# Swaps in a nanobody designed against YedF

The target was the sulfurtransferase-like selenium metabolism protein YedF from Bacillales.

Target sequence: MVIDYTLDLRGEPCPFPVIYSLETLKDMKKGEVLQVIADCPASFKNVPEEVVKHGYTLAKEPYKDGQDLYFFIQV

Starting nanobody, numbered sequentially rather than by an antibody scheme: QVQLVESGGGLVQPGGSLRLSCAASGFTYDIYRDNWVRQPPGKGLEWVSGINGDGNYKTYADSVEGRFTIIRDNDKKMVYLQMTSLKTEDTAVYYCARLEFKKGTDGTVHEGQGTQVTVSS

Predicted structure:
């Protein structure tokens, strides 16, 4: 899997990781992959749910590393 | 280094209008999206509006749609928030924020220091 962009959103309160992920994805080209890193706990559920609702797919299963949450979203 | 400076805040009566400005400098990234966010007294950050780099795709929170307009002027490196029909609920510190990313590097959010908007009779 090739990651085209990484967006580091650690330190952003919920729901901003969802909002900023969706705003970033709107500017990406079809087939590109965005890695998102966040640390507000609700994002682990909300980021995958909202990006899928908006028609994007998960290129890889989300995972946690301590407080850090990792997402991989394909346009 | 990217730097964002907000201005144009002030005291205004309900129903009034105000235009916020965000001056941006230090652009080096391939893709960026600018946002207005606000922090009401004693509350957390609330997203208000967003605009893409070329200005042809704008988004608004439901609470401000129809009343606020986000505008960018790339020649002047400015982003604006034109606010009309202001309500006391719009009282907040307003920040501009820029999402920037480039292939091969981590993207990040840049935020300014904020400008106070107070809507009170």
């Amino acid at each position: 899997m090739v990651i085209d962009y990484t967006l580091d959103l650690r330190g952003e309160p919920c729901p901003f990781p969802v909002i900023y992920s969706l705003e970033t994805l709107k500017d990406m080209k079809k087939g590109e992959v965005l890695q998102v890193i966040a640390d507000c706990p609700a994002s682990f559920k909300n980021v995958p749910e909202e990006v899928v609702k908006h028609g994007y797919t998960l290129a890889k299963e989300p995972y946690k590393d301590g407080q850090d949450l990792y997402f991989f979203i394909q346009v | 280094q990217v730097q964002l400076v907000e201005s144009g805040g002030g005291l205004v009566q309900p129903g009034g209008s105000l235009r916020l400005s965000c001056a941006a400098s230090g652009f080096t990234y391939d893709i960026y999206r600018d946002n207005w966010v606000r922090q009401p007294p004693g509350k957390g950050l609330e997203w208000v509006s967003g605009i893409n780099g070329d200005g042809n795709y704008k988004t608004y929170a439901d609470s401000v749609e129809g009343r606020f307009t986000i505008i960018r002027d790339n020649d002047k490196k400015m982003v604006y928030l034109q606010m009309t029909s202001l309500k006391t609920e719009d009282t907040a510190v307003y920040y501009c924020a820029r999402l920037e990313f480039k292939k091969g590097t981590d993207g990040t959010v840049h935020e300014g220091q904020g400008t106070q908007v107070t809507v009170s009779s």

All structures and effects on binding were computed predictions, not measurements.

## Design 1: G to K at position 104, T to G at position 105

These swaps in the binder's third variable loop, CDR3, gave a far better predicted binder and became the baseline. G104 had only grazed target D4, and K104 found no lasting partner. T105 had brushed target T6, whereas G105 hydrogen-bonded to it through the backbone.

Binder K102 and G107 also gained backbone hydrogen bonds to T6, and W47 settled against target E23, although I31 left target D27 and K103 lost its salt bridge to target E32. Glycine's flexibility may have let the loop lie along the target's strand, but neither swap was tested alone.

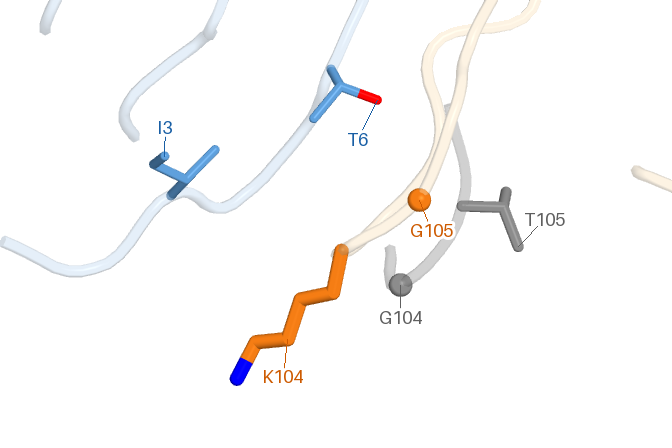
G to K at position 104 and T to G at position 105 near target I3 and T6, with old side chains gray, new ones orange and target residues blue. Dashes in these pictures mark polar contacts in a single prediction; the text goes by what most predictions agree on, which may be fewer bonds.

## Design 2: Y to R at position 57, G to E at position 105

This pair was predicted to bind worse and was dropped. In CDR2, Y57 had rested against target K26, while R57 hydrogen-bonded to that residue's backbone. E105 lost the glycine's bond to target T6, and binder I31 came away from target Y5. Glutamate may have suited the loop's shape less well than glycine.

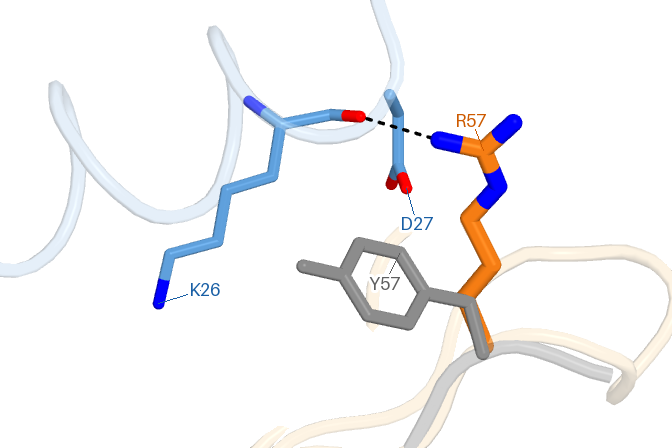
Y to R at position 57, beside target K26 and D27.

## Design 3: R to Y at position 33, K to W at position 102

The design ranked worse, so the baseline stood. In CDR1, Y33 still lay against target E23 and D27, but could not form arginine's salt bridges. W102 lost the backbone pairing with target T6. Binder N35 gained a hydrogen bond to E23 as W47 and T59 lost touch with it. Either swap could have carried the cost.

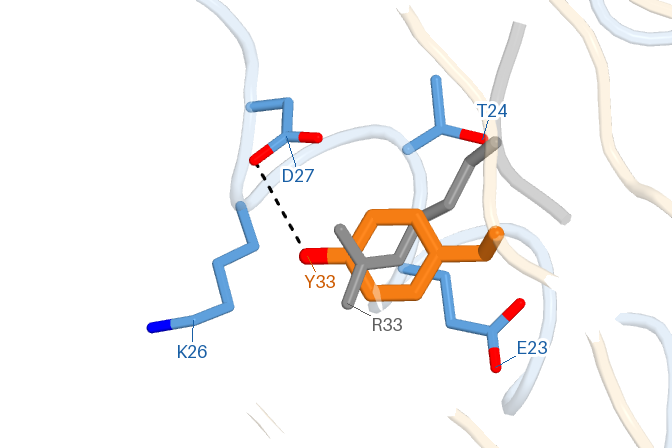
R to Y at position 33, with target E23, T24, K26 and D27.

## Design 4: G to L at position 105, G to E at position 107

Replacing both glycines was expected to hurt greatly, and neither swap was kept. Both had hydrogen-bonded to target T6, and G107 also to target D8. The variant could not be placed reliably, leaving its contacts unknown. Larger side chains plausibly interfered with the close approach that backbone pairing requires.

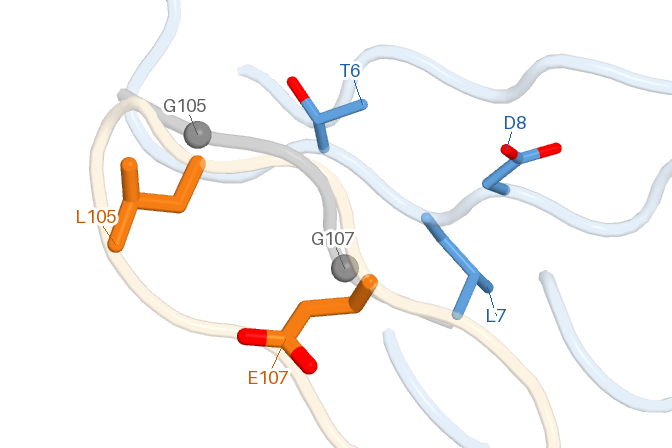
G to L at position 105 and G to E at position 107, by target T6, L7 and D8.

## Design 5: R to F at position 33, F to K at position 101

This combination ranked far better and became the baseline. F33 gave up the salt bridges to target E23 and D27 and lay against E23 and K26 on the helix. K101 kept phenylalanine's contacts with target Y5 and T24 and also reached M28. Target E23 exchanged its contacts with binder W47 and T59 for a hydrogen bond from N35 and packing from L99.

Lysine can pack with its long hydrocarbon stem while leaving its charge exposed, which may have suited this site, though the gain belonged to the pair.

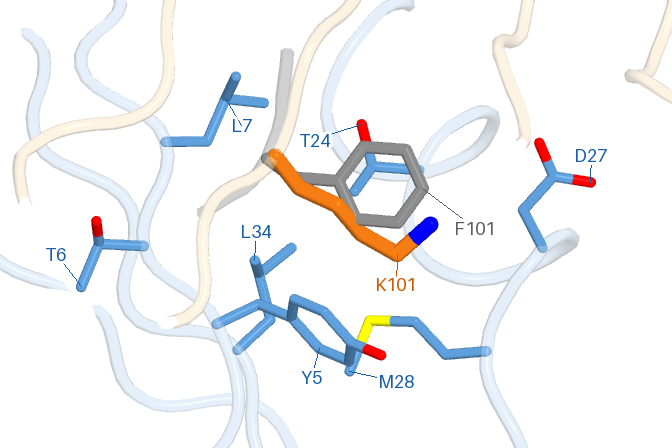
F to K at position 101, among target residues including Y5, T24, D27 and M28.

## Design 6: Y to R at position 57, K to F at position 101

The result was a poorer predicted binder and was set aside. R57 stayed against target K26, adding a salt bridge to D27 and a hydrogen bond to the E23 backbone. F101 touched target L7 instead of M28. Meanwhile, binder K102 lost its pairing with target T6, K103 left target Y5, and L99 left E23. These CDR3 losses may have outweighed the additions.

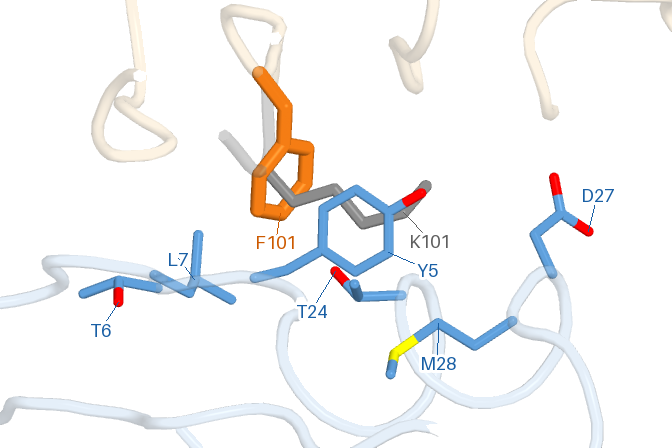
K to F at position 101, near target Y5, L7, T24 and M28.

## Design 7: Y to R at position 57, K to G at position 104

These swaps were predicted to bind far worse and were discarded. R57 formed salt bridges with target E23 and D27 but brought its positive charge close to K26. Binder N35 lost its hold on target Y20 and E23, and L99 also left E23, so arginine may have disturbed the helix contacts. G104 merely skimmed target D4, and K104 had lacked a steady partner, so contacts did not explain any role for that swap.

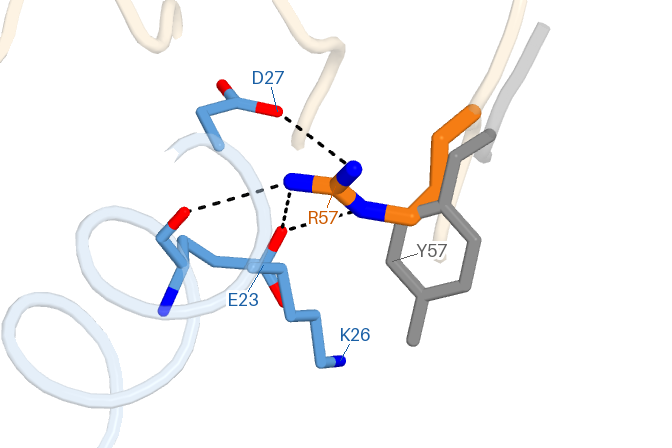
Y to R at position 57, with target E23, K26 and D27.

## Design 8: N to S at position 35, K to R at position 102

The design ranked far worse and was not kept. N35, just after CDR1, had packed against target Y20 and hydrogen-bonded to E23, while K102 had paired with the backbone of target T6. No dependable binding arrangement emerged. Serine may have been too short to do asparagine's job, although R102 could also have contributed.

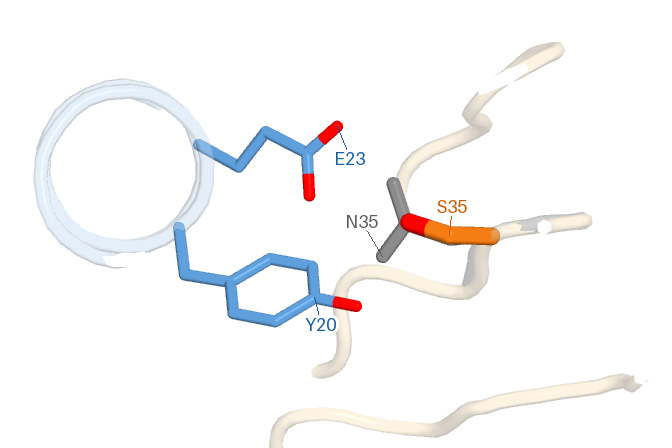
N to S at position 35, overlaid on the baseline's pose beside target Y20 and E23.

## Design 9: Y to F at position 57, T to N at position 108

This was a far poorer predicted binder, leaving the baseline unchanged. F57 lacked tyrosine's hydroxyl but still leaned on target K26, and position 108 made only glancing contact before and after. Binder K101 gained a salt bridge to target D27, while L99 left target E23 and G107 lost a hydrogen bond to target T6. These modest shifts did not readily explain so large a drop.

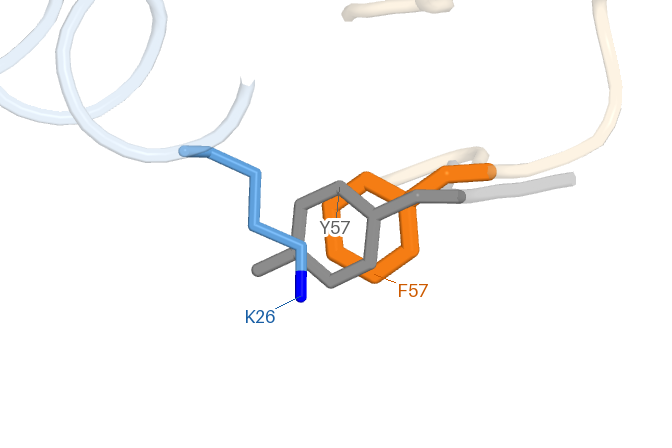
Y to F at position 57, next to target K26.

## Design 10: K to L at position 101, G to A at position 107

The pair was expected to hurt substantially and was dropped. L101 retained target Y5 but no longer reached T24 or M28. A107 packed against target L7 and stayed paired with T6, but lost the backbone bond to D8. Binder K102 also came unpaired from T6. Even a methyl group may have disrupted this strand pairing, though leucine's shorter reach was another possible cause.

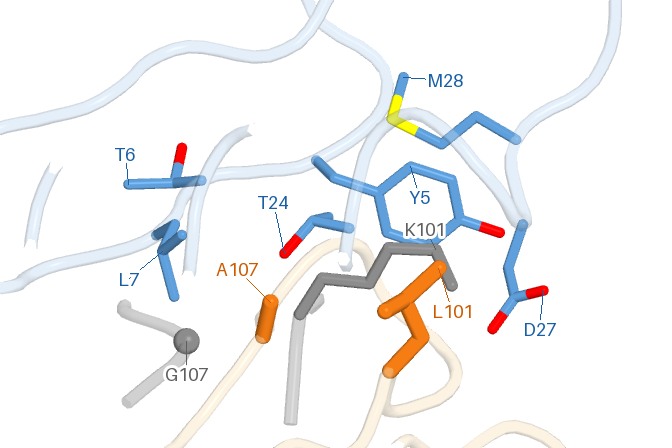
K to L at position 101 and G to A at position 107, near target Y5, T6, L7, T24 and M28.

## Design 11: N to V at position 35, E to S at position 100

The variant was predicted to bind far worse and went no further. Its placement on the target was uncertain. Valine's side chain could not supply N35's hydrogen bond to target E23, a plausible cause. E100 had scarcely met target L7, though it might have supported the shape of CDR3.

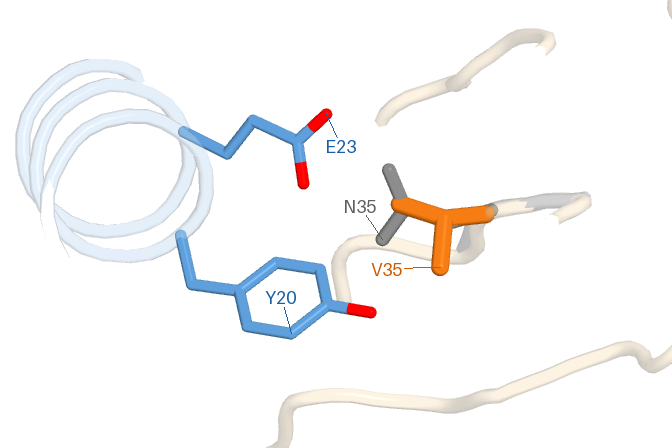
N to V at position 35, laid onto the baseline's pose with target Y20 and E23.

## Design 12: G to V at position 50, K to Y at position 103

These swaps ranked far worse, and the baseline held. G50, at the start of CDR2, had lightly touched target E23, and K103 had rested on target Y5. Valine may have crowded a tight space, but without a trustworthy model of the complex the cause remained open.

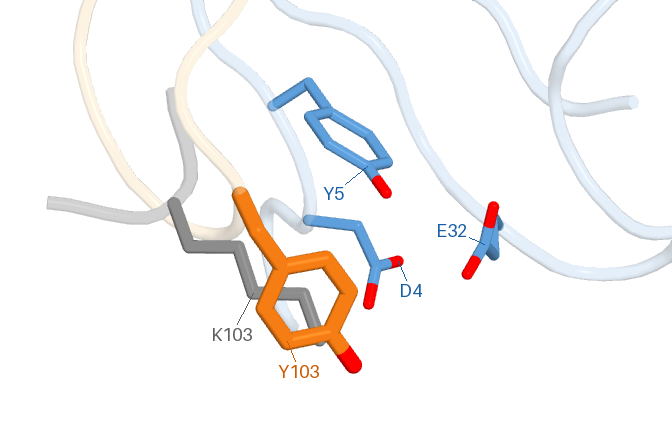
K to Y at position 103, near target D4, Y5 and E32.

## Design 13: N to F at position 35, G to K at position 107

The outcome was a far poorer predicted binder, which was discarded. It found no convincing position on the target. Phenylalanine removed the amide that had bonded to target E23, while lysine added bulk where G107 had paired with target T6 and D8. Both the helix and strand contacts may have suffered.

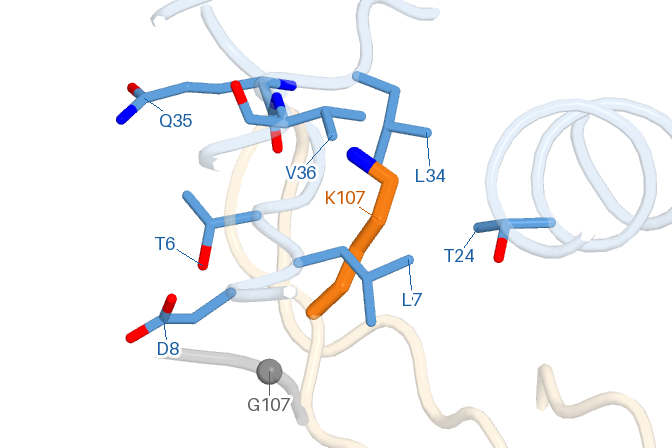
G to K at position 107, superimposed on the baseline's pose near target residues including T6, L7 and D8.

## Design 14: F to G at position 33, K to T at position 58

Together these were expected to hurt badly, and neither was carried forward. Glycine removed the ring that had covered target E23 and K26, whereas K58, beside CDR2, had lacked a regular target partner. Losing the ring seemed the likelier cause, but the complex was too uncertain to show this.

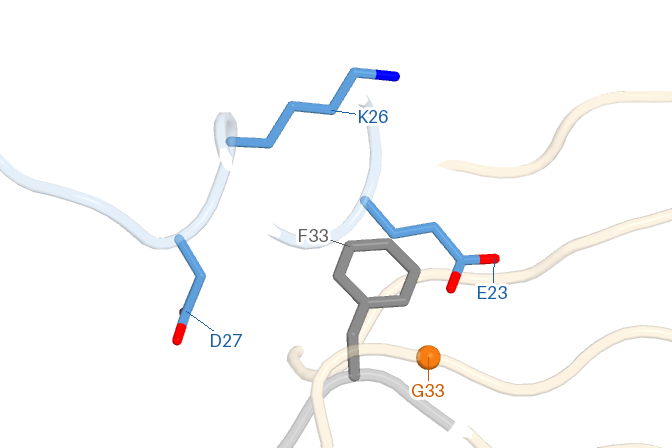
F to G at position 33, by target E23, K26 and D27.

## Design 15: I to H at position 31, F to Y at position 33

This CDR1 pair was predicted to bind better and became the baseline. H31, like isoleucine, only brushed target D27. Y33 stayed against target E23 but left K26, and binder K101 gained a salt bridge to D27. A more polar loop may have suited this charged helix face. Y33 had also appeared in the lower-ranked design 3, alongside W102 and F101, so the accompanying residues seemed to matter.

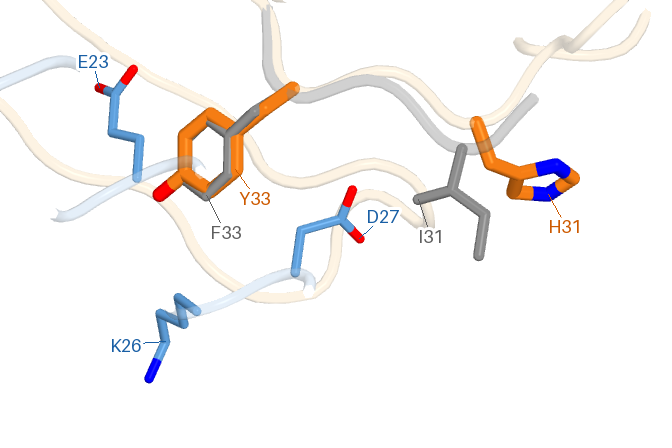
I to H at position 31 and F to Y at position 33, with target E23, K26 and D27.

## Design 16: N to R at position 35, G to L at position 107

The design ranked far worse than the new baseline and was dropped. No reliable complex was obtained. Arginine could in principle have paired with target E23, but may have been too long for N35's place beside target Y20. Leucine may also have obstructed the backbone pairing with target T6 and D8.

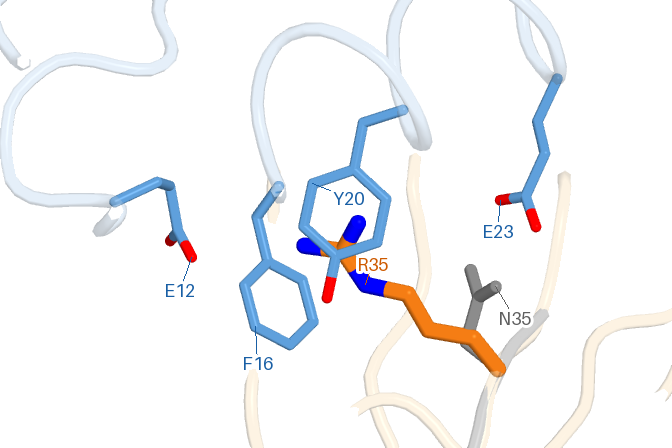
N to R at position 35, placed on the baseline's pose among target E12, F16, Y20 and E23.

## Design 17: N to R at position 35, K to Y at position 101

This pair was predicted to bind far worse and was not adopted. Its contacts could not be assigned with confidence. K101 had packed against target Y5, T24 and M28 and formed a salt bridge to D27, which neutral tyrosine could not reproduce. Arginine may again have fitted poorly where N35 had met target Y20 and E23.

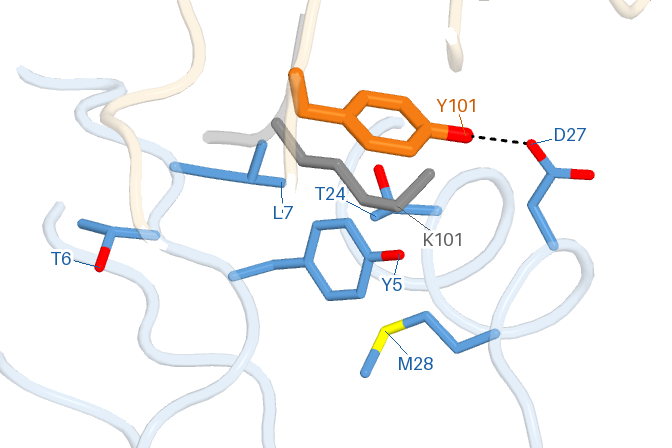
K to Y at position 101, near target Y5, T24, D27 and M28.

## The final design and what the target favored

Design 15 was the best overall, ranking far better than the start with a confidently modelled interface. It carried H31, Y33, K101, K104 and G105, accumulated through designs 1, 5 and 15.

Final sequence: QVQLVESGGGLVQPGGSLRLSCAASGFTYDHYYDNWVRQPPGKGLEWVSGINGDGNYKTYADSVEGRFTIIRDNDKKMVYLQMTSLKTEDTAVYYCARLEKKKKGDGTVHEGQGTQVTVSS

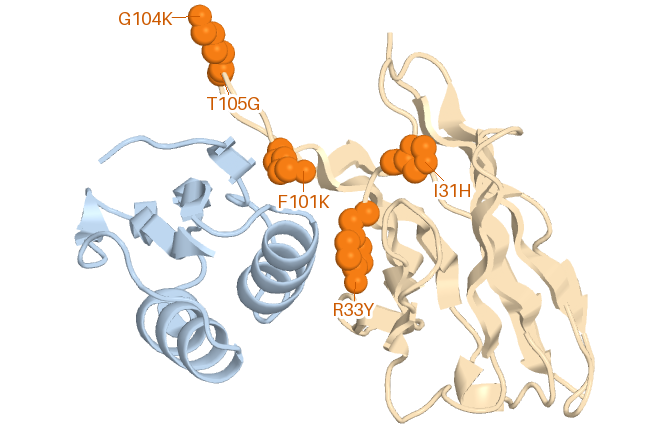
The final complex, with the target pale blue, the binder pale orange and side chains differing from the start as orange spheres.

Along the target's strand, the predictions favored backbone hydrogen bonds from binder K102, G105 and G107 to T6, and from G107 to D8, with glycine preferred at 105 and 107. Binder K103 lay against target Y5. At 101 they favored a long, positive side chain that packed against target Y5, T24 and M28 while pairing with D27.

On the target's helix, they favored an aromatic residue at binder position 33 against E23, asparagine at 35 meeting Y20 and E23, and tyrosine at 57 against K26. Hydrophobic binder residues V37, L45 and W47 covered target F16, and L99 and V109 covered target Y20, though none was varied.

The predictions disfavored every design that replaced N35, Y57 or G107, added a side chain back at 105, or stripped position 33 to glycine. Extra salt bridges did not ensure a better rank. Because all swaps came in pairs, these single-position preferences remained inferences.